# Side-chain changes in a minibinder against a clostridial ACT domain protein

Our target was an ACT domain-containing protein from Clostridia, possibly one domain of a longer chain. Its site offered strand edges for backbone pairing, a cluster of tyrosines, flanking helices and an arginine-bearing loop.

Target sequence: MLVKQISVFLENKSGHLAEATKTLGDNQIDIRSLYIAETTDYGILRMIVDKPDEAQAALAENGFTVSETDVIAIAVPDQPGTLDGALEVLSNGNISIEYLYAYVGRHSSDAIVIIRVETPQQALEKLEQSGIRVLSAKEVYGI

Starting binder, 63 residues: SKEARRKLYELLREADKDPNFDGVVPAVEFDKDGNYTIKVFGVKIDEKEKTISLKLMKEYRSN

The two are predicted to dock like this:
Amino acid sequence: MLVKQISVFLENKSGHLAEATKTLGDNQIDIRSLYIAETTDYGILRMIVDKPDEAQAALAENGFTVSETDVIAIAVPDQPGTLDGALEVLSNGNISIEYLYAYVGRHSSDAIVIIRVETPQQALEKLEQSGIRVLSAKEVYGI
Amino acid sequence: SKEARRKLYELLREADKDPNFDGVVPAVEFDKDGNYTIKVFGVKIDEKEKTISLKLMKEYRSN
């Protein structure tokens, strides 16, 4: 039930982002979600893609520093209270969230929320016990 | 973190007013002290160049 997140180290955030996404596009790899975590000195591009092993190989071949992280993906329908419910479940279960992100398109209200937690197995149990739809890796990659 | 959830939705509503983006990416980061940072990025997709660009539209830090 865990999904592979690809992380790319960016020293020049604007130029490297375009180069990284072009590398993926040239290799027919779709990006499902992304965001940039920043520090003063560098950025980290975090992504969910349909072909994570191929993405990691292609990016590494093109000179990027790349790593993988296990994350949880949940489905958030077009109702605004659904994310609040999921966050409340994790908080009530004393699950520490490190970060989360989602993609929301202009023409779609459906979203996949990506959540990184300190205790992934405990988080999965709490989410599933509460009826929150947790997406499998296959479901996330095939979207 | 009821306050963080309220602030996230406030920033999403404000970001949704900018028509120049193909979509938005809300993100929340938490530190060990319970502080949080909310960011909302605008997404532009260039299908001809096969690139995606992100622009930070909104940011809120709890401390």
């Amino acid at each position: 039930m865990l999904v592979k997140q690809i992380s790319v180290f960016l020293e020049n955030k604007s130029g490297h982002l375009a180069e990284a996404t072009k590398t993926l596009g040239d290799n027919q790899i779709d990006i499902r979600s992304l965001y940039i975590a920043e520090t003063t000195d560098y950025g980290i591009l975090r992504m969910i893609v349909d072909k994570p092993d191929e993405a990691q190989a292609a990016l590494a071949e093109n000179g990027f520093t790349v790593s993988e992280t296990d994350v949880i993906a949940i489905a958030v329908p077009d109702q605004p209270g659904t994310l609040d419910g999921a966050l409340e479940v994790l908080s009530n279960g004393n699950i520490s969230i490190e970060y989360l992100y989602a993609y929301v398109g202009r023409h779609s209200s459906d979203a996949i929320v990506i959540i990184r937690v300190e205790t992934p197995q405990q988080a999965l149990e709490k989410l599933e016990q509460s009826g929150i739809r947790v997406l499998s890796a296959k479901e996330v990659y095939g979207i | 973190s009821k306050e963080a959830r309220r602030k996230l939705y406030e920033l999403l509503r404000e970001a949704d007013k900018d028509p120049n983006f193909d979509g938005v990416v809300p993100a929340v980061e938490f530190d060990k002290d319970g502080n949080y940072t909310i960011k909302v990025f605008g997404v532009k997709i260039d299908e001809k160049e096969k690139t995606i660009s992100l622009k930070l539209m909104k940011e809120y830090r709890s401390n």

All structures and effects here were computed by a predictive model, and real binding may differ.

The binder's first strand ran along the target from Glu98 to Arg106, joined by backbone hydrogen bonds. Its helix lay against target Pro80, Asp84 and Leu87, while its third strand reached target Leu17, Thr21 and Leu34. Each mutant was made from, and compared with, the best design up to that point, which we will call the parent.

## 1. p.Glu49Gln

We began in a binder loop, where Glu49 only grazed target Lys22. If p.Glu49Gln were made, binding would probably be untouched. Glutamine stayed just as peripheral, suggesting that the charge contributed little. A few contacts elsewhere disappeared, including the salt bridge from binder Lys50 to target Asp26. The parent stayed.

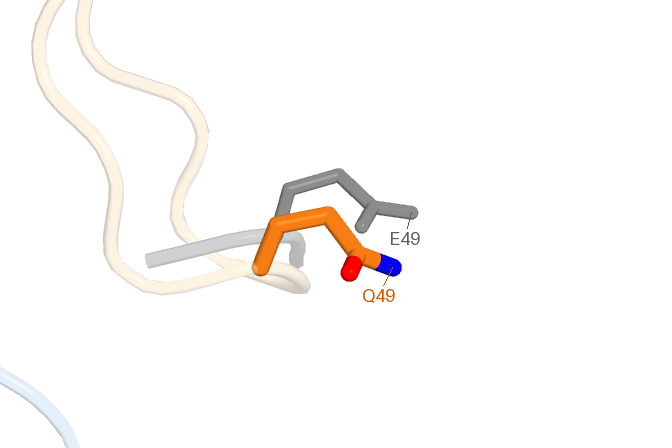
The p.Glu49Gln change, old side chain gray and new one orange, with no target residue (blue in these close-ups) near enough to draw. The close-ups each come from a single predicted structure, whose polar contacts are dashed; the description keeps to bonds found in a majority of the models.

## 2. p.Lys50Asn

Next door, in the third strand, binder Lys50 made that salt bridge, rested on target Gly25 and shared a backbone hydrogen bond with target Lys22. Per the model, binding after p.Lys50Asn moved neither up nor down. Asparagine lost the backbone bond but still touched Gly25 and hydrogen-bonded to Asp26, so a neutral polar group apparently sufficed. The change was not kept.

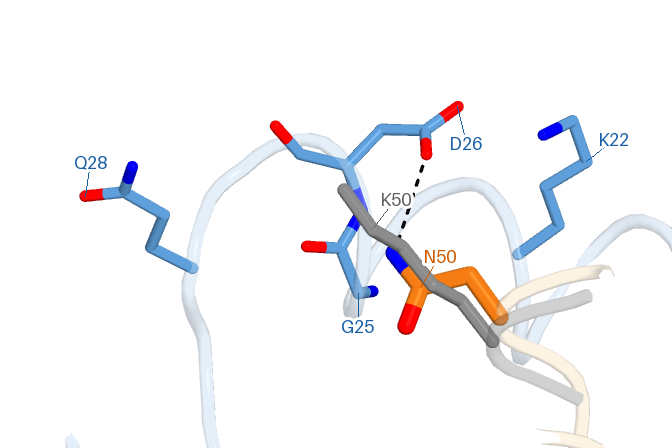
The p.Lys50Asn change beside target Lys22, Gly25 and Asp26.

## 3. p.Glu49Arg

Here binder Glu49, at the fringe of target Lys22, had its charge reversed. As far as predicted binding went, p.Glu49Arg was neutral, and the parent stood. Arginine hardly reached the lysine either, which probably explained why negative, neutral and positive side chains fared alike.

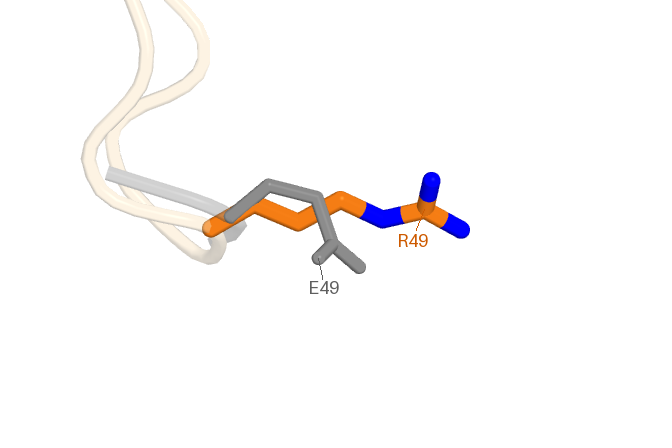
The p.Glu49Arg change, with no target residue close enough to draw.

## 4. p.Val24Tyr and p.Val28Glu

Two valines in the binder's first strand changed together. Val24 paired its backbone with target Val104, while Val28 both paired with and leaned on target Leu100. If these changes were made, binding would probably be severely compromised. The model could not place this mutant reliably, and it was dropped. A carboxylate against a leucine could have been costly to bury, although the pair did not separate the two effects.

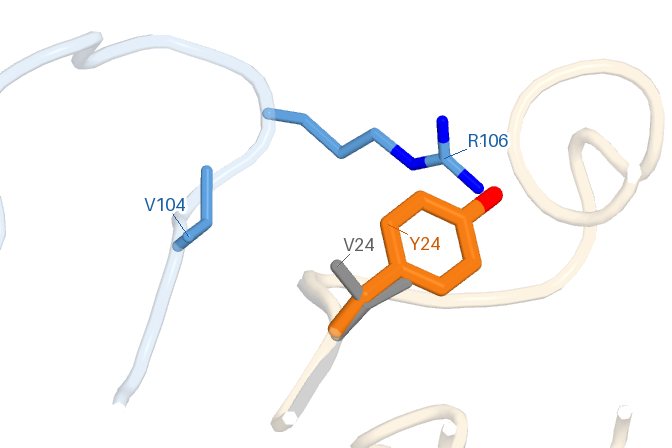
The p.Val24Tyr change laid onto the parent's pose, with target Val104 and Arg106.

## 5. p.Ala27His and p.Val43Leu

Binder Ala27 sat against target Tyr35 and Tyr101, and binder Val43, in the second strand, against target Tyr103. Per the model, binding after both were enlarged moved downward, so the parent remained. No dependable arrangement of the complex emerged. Crowding among the tyrosines was plausible, but neither change could be singled out.

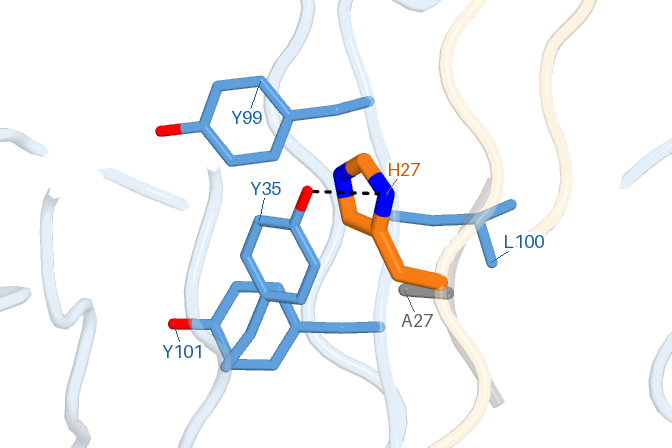
The p.Ala27His change among target Tyr35, Tyr99, Leu100 and Tyr101.

## 6. p.Val24Trp

We returned to binder Val24, whose contact was its backbone bond to target Val104. For predicted binding, p.Val24Trp was beneficial. Tryptophan preserved that bond and lay against target Arg106. An aromatic face suits arginine's flat, charged end and its aliphatic stem, and this probably outweighed losses elsewhere, such as the contact between binder Val25 and target Tyr103. This mutant became the parent.

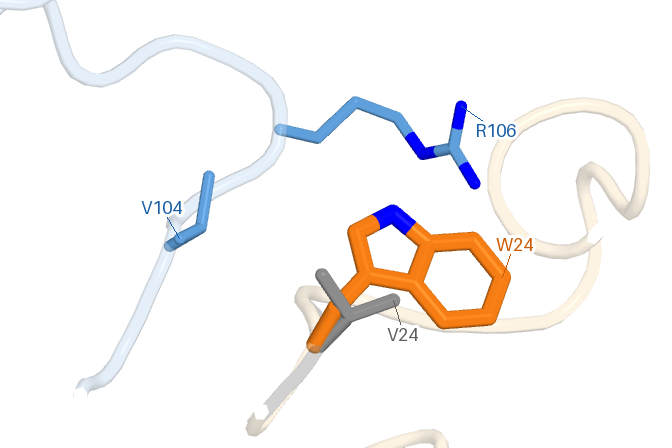
The p.Val24Trp change with target Val104 and Arg106.

## 7. p.Asp22Tyr

At the start of the first strand, binder Asp22 paired its backbone with target Arg106. If p.Asp22Tyr were made, binding would probably be compromised. Tyrosine found no lasting partner, and binder Lys50 lost its hold on target Lys22, Gly25 and Asp26. A bulky ring here may have shifted how the binder sat. Aspartate was retained.

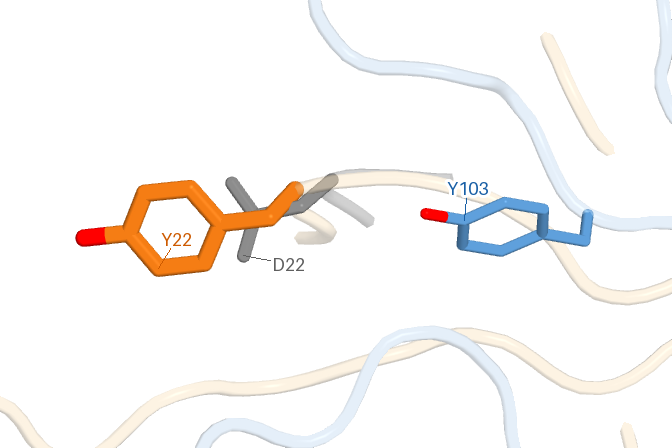
The p.Asp22Tyr change near target Tyr103.

## 8. p.Leu54Arg

In the third strand, binder Leu54 nestled among target Leu17, Leu34, Tyr35 and Ile36. Per the model, binding after p.Leu54Arg moved sharply downward. The mutant could not be positioned with confidence and was set aside. This hydrophobic patch probably offered nothing to repay the cost of stripping water from a charged group.

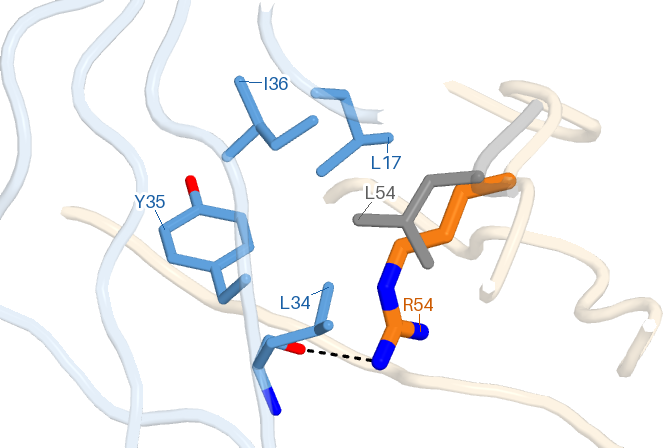
The p.Leu54Arg change with target Leu17, Leu34, Tyr35 and Ile36.

## 9. p.Pro26Val and p.Glu49Gln

Binder Pro26, midway along the first strand, shared a backbone bond with target Ala102 and touched both it and target Val104. Binder Glu49 still skimmed target Lys22. As far as modelled binding went, the pair was neutral. Valine kept the bond without the packing, glutamine remained marginal, and binder Val25 regained target Tyr103. Gains and losses may have cancelled, and neither change was kept.

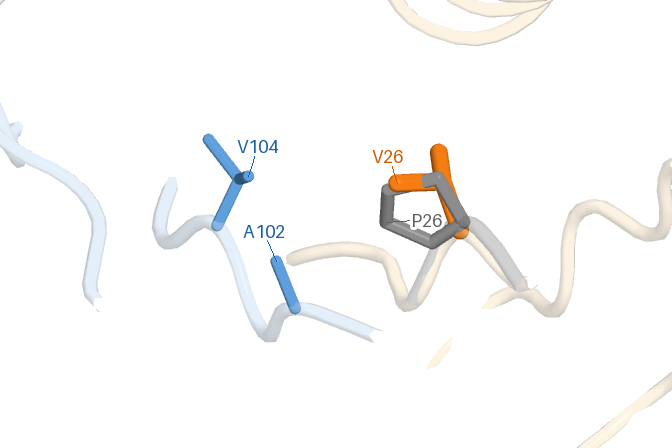
The p.Pro26Val change beside target Ala102 and Val104.

## 10. p.Ala4Ile

On the binder's helix, Ala4 had no consistent contact with the target. If p.Ala4Ile were made, binding would probably be improved. Isoleucine just reached target Leu87, while binder Arg5 lost its contact there. Extra hydrophobic cover may have helped, though so light a touch did not fully explain the gain. Ile4 joined Trp24 in the parent.

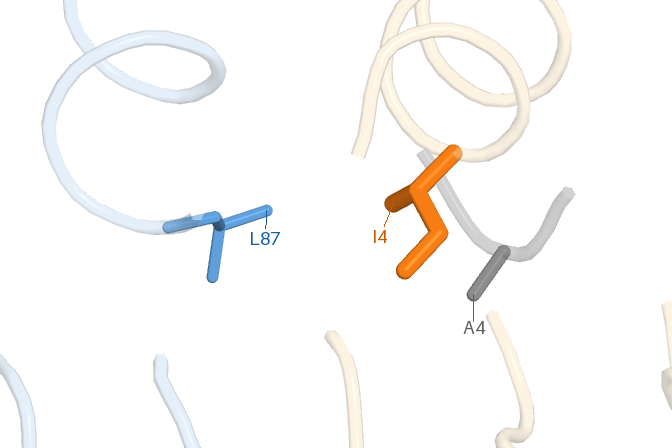
The p.Ala4Ile change near target Leu87.

## 11. p.Ala27Tyr

Binder Ala27, against target Tyr35 and Tyr101, now changed alone. Per the model, binding after p.Ala27Tyr moved downward. The ring kept both neighbors and added target Tyr99, but binder Glu29 lost its hydrogen bond and packing with Tyr35. We can infer that another aromatic ring crowded the cluster, even while touching more of it. Alanine stayed.

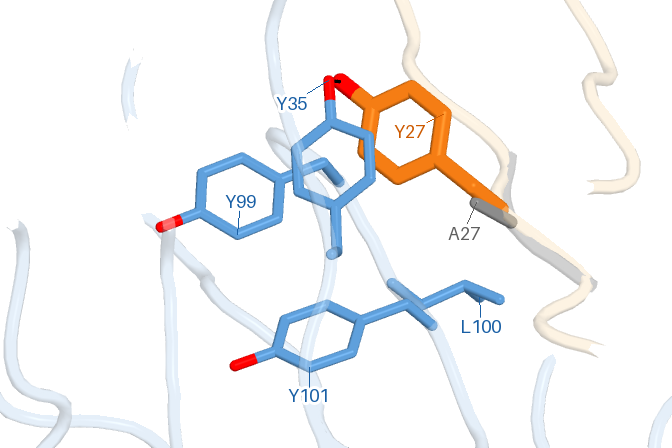
The p.Ala27Tyr change among target Tyr35, Tyr99, Leu100 and Tyr101.

## 12. p.Glu29Phe

What about binder Glu29 itself, which lay against target Tyr35 and hydrogen-bonded to it? For predicted binding, p.Glu29Phe was detrimental. Phenylalanine left Tyr35 and settled against target Tyr99. A carboxylate can accept a hydrogen bond from a tyrosine hydroxyl, and the new ring contact was apparently a poor substitute. The parent kept its glutamate.

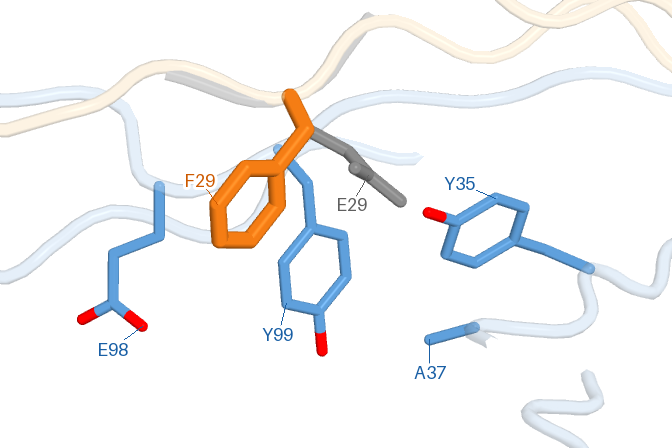
The p.Glu29Phe change with target Tyr35, Ala37, Glu98 and Tyr99.

## 13. p.Tyr9Glu, p.Phe21Tyr and p.Ala27Leu

In the binder, helical Tyr9 rested on target Pro80, the loop backbone at Phe21 bonded to target Arg106, and Ala27 faced target Tyr35 and Tyr101. If all three changes were made, binding would probably be about the same. Glu9 lost touch with the target, while Tyr21 and Leu27 preserved the earlier contacts. Binder Glu29 let go of Tyr35, perhaps offset by binder Val25 and Leu54 regaining target Tyr103 and Tyr35, respectively. Leucine thus seemed tolerable in this company, but nothing was carried forward.

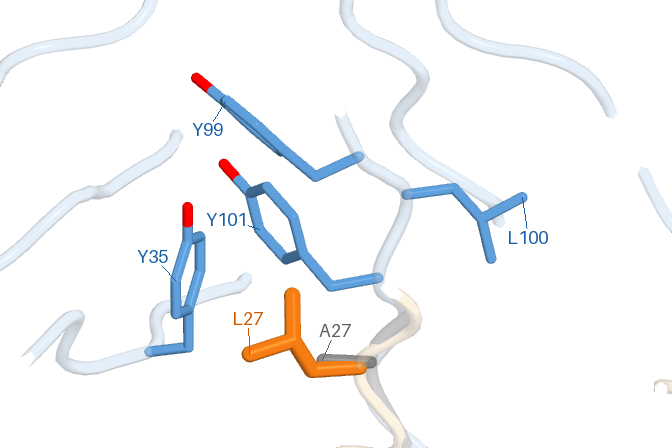
The p.Ala27Leu change among target Tyr35, Tyr99, Leu100 and Tyr101.

## 14. p.Arg5Ala and p.Pro26Gly

Binder Arg5 touched target Pro80 and formed a salt bridge with target Asp84, while binder Pro26 lay against target Ala102 and Val104. Per the model, binding after both were trimmed moved upward. Ala5 fitted against target Leu83 and Asp84, and Gly26 kept the backbone bond to Ala102. Binder Lys2 now reached Asp84, and binder Val25 met target Tyr103. Smaller residues may have let the helix and strand settle more comfortably, though their shares were unresolved. Both entered the parent.

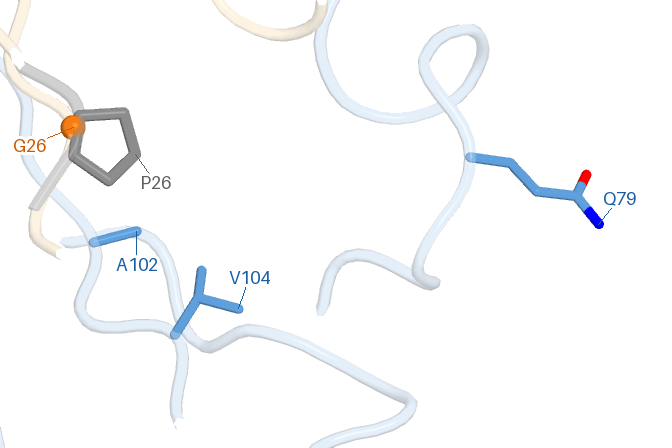
The p.Pro26Gly change with target Gln79, Ala102 and Val104.

## 15. p.Gly23Ala, p.Trp24Phe and p.Leu54Ile

Binder Gly23 only brushed target Tyr103 through Gly105, binder Trp24 lay on target Arg106, and binder Leu54 occupied the hydrophobic patch. As far as predicted binding went, the three changes together were beneficial. Ala23 packed against Tyr103, Phe24 preserved tryptophan's contacts, and Ile54 held target Leu17, Leu34 and Ile36 without Tyr35. Binder Tyr9 also gained target Leu83, and the backbone of binder Asp16 bonded to Arg106 again. A snugger overall fit seemed likely, with no single change isolated. All three were carried forward.

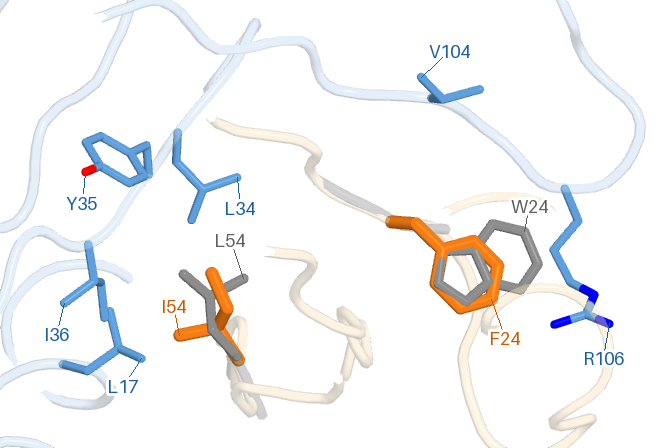
The p.Leu54Ile and p.Trp24Phe changes with target Leu17, Leu34, Tyr35, Ile36, Val104 and Arg106.

## 16. p.Phe30Asp

At the first strand's far end, binder Phe30 covered target Ile97 and Glu98 and paired with the latter's backbone. If p.Phe30Asp were made, binding would probably be compromised. Aspartate kept the backbone bond but lost the packing. Uncovering isoleucine and placing an acid near glutamate could both have hurt. Phenylalanine stayed.

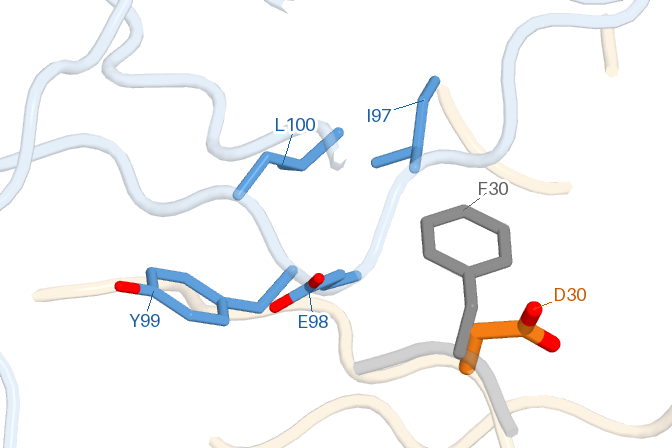
The p.Phe30Asp change beside target Ile97, Glu98, Tyr99 and Leu100.

## 17. p.Asp16Leu, p.Asp22Trp and p.Glu29Arg

Three binder acids changed: Asp16, salt-bridged to target Arg106; Asp22, now only skirting that arginine; and Glu29, hydrogen-bonded to target Tyr35. Per the model, binding moved downward relative to the parent, which was retained. Leu16 kept only a backbone bond to Arg106, and Arg29 scarcely met the target. Trp22 gained packing on target Tyr103 and backbone pairing with Arg106. The lost polar interactions may have outweighed those gains, but the blame could not be divided.

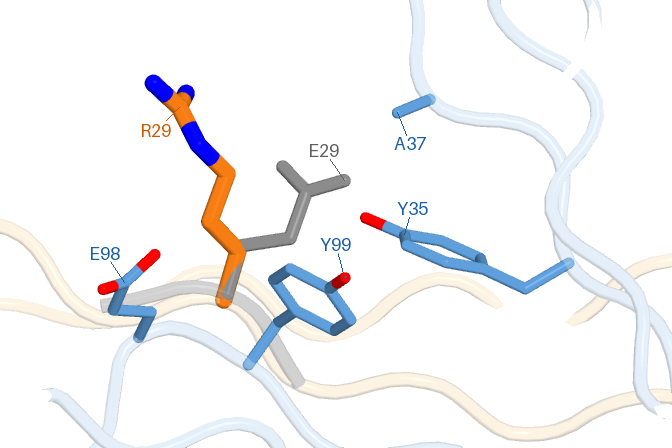
The p.Glu29Arg change with target Tyr35, Ala37, Glu98 and Tyr99.

## 18. p.Asp16His

From the binder's helix, Asp16 held target Arg106 through both a salt bridge and a backbone hydrogen bond. For predicted binding, p.Asp16His was neutral. Histidine kept that backbone bond, lay against the arginine and hydrogen-bonded to its main chain, plausibly compensating for the missing charge pair. The parent was unchanged.

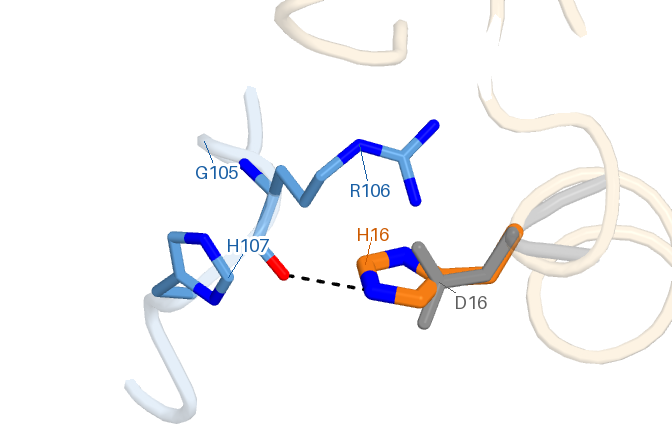
The p.Asp16His change beside target Gly105, Arg106 and His107.

## What the predictions favored

The best design overall was mutant 15, carrying p.Ala4Ile, p.Arg5Ala, p.Gly23Ala, p.Val24Phe, p.Pro26Gly and p.Leu54Ile relative to the start. Its predicted binding was far better than the starting binder's, and its interface was modelled with confidence.

Final sequence: SKEIARKLYELLREADKDPNFDAFVGAVEFDKDGNYTIKVFGVKIDEKEKTISIKLMKEYRSN

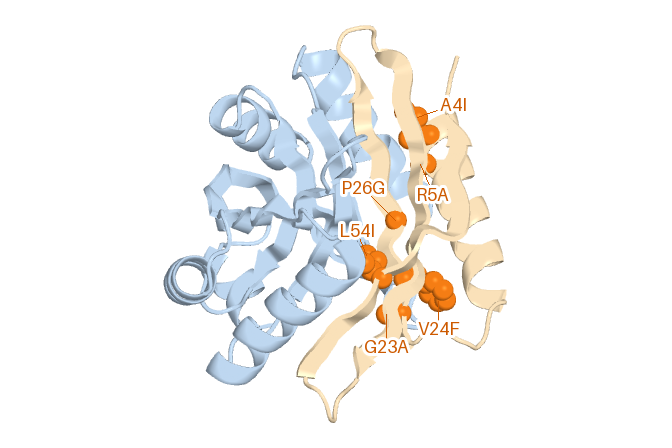
The whole final complex, target pale blue and binder pale orange, with side chains that differ from the start as orange spheres.

So what did this target want? The predictions favored a binder strand whose positions 24, 26, 28 and 30 paired with the backbones of target Val104, Ala102, Leu100 and Glu98. Along it, they favored an aromatic ring at 24 against target Arg106, alanine at 27 among the tyrosines, glutamate at 29 facing target Tyr35, and phenylalanine at 30 over target Ile97. Alanine at 23 and glycine at 26 were favored within combinations.

On either side, the favored binder placed leucine or isoleucine at 54 in the hydrophobic patch, and isoleucine at 4 beside target Leu87, with alanine at 5 supported as one of a pair. Binder position 16 accepted aspartate or histidine, and positions 49 and 50 tolerated the polar alternatives tried.

The predictions argued against arginine at binder position 54, aspartate at 30, and aromatic rings at 22, 27 or 29. Less certainly, because it was never tested alone, they also argued against an acid in place of the binder's hydrophobic Val28.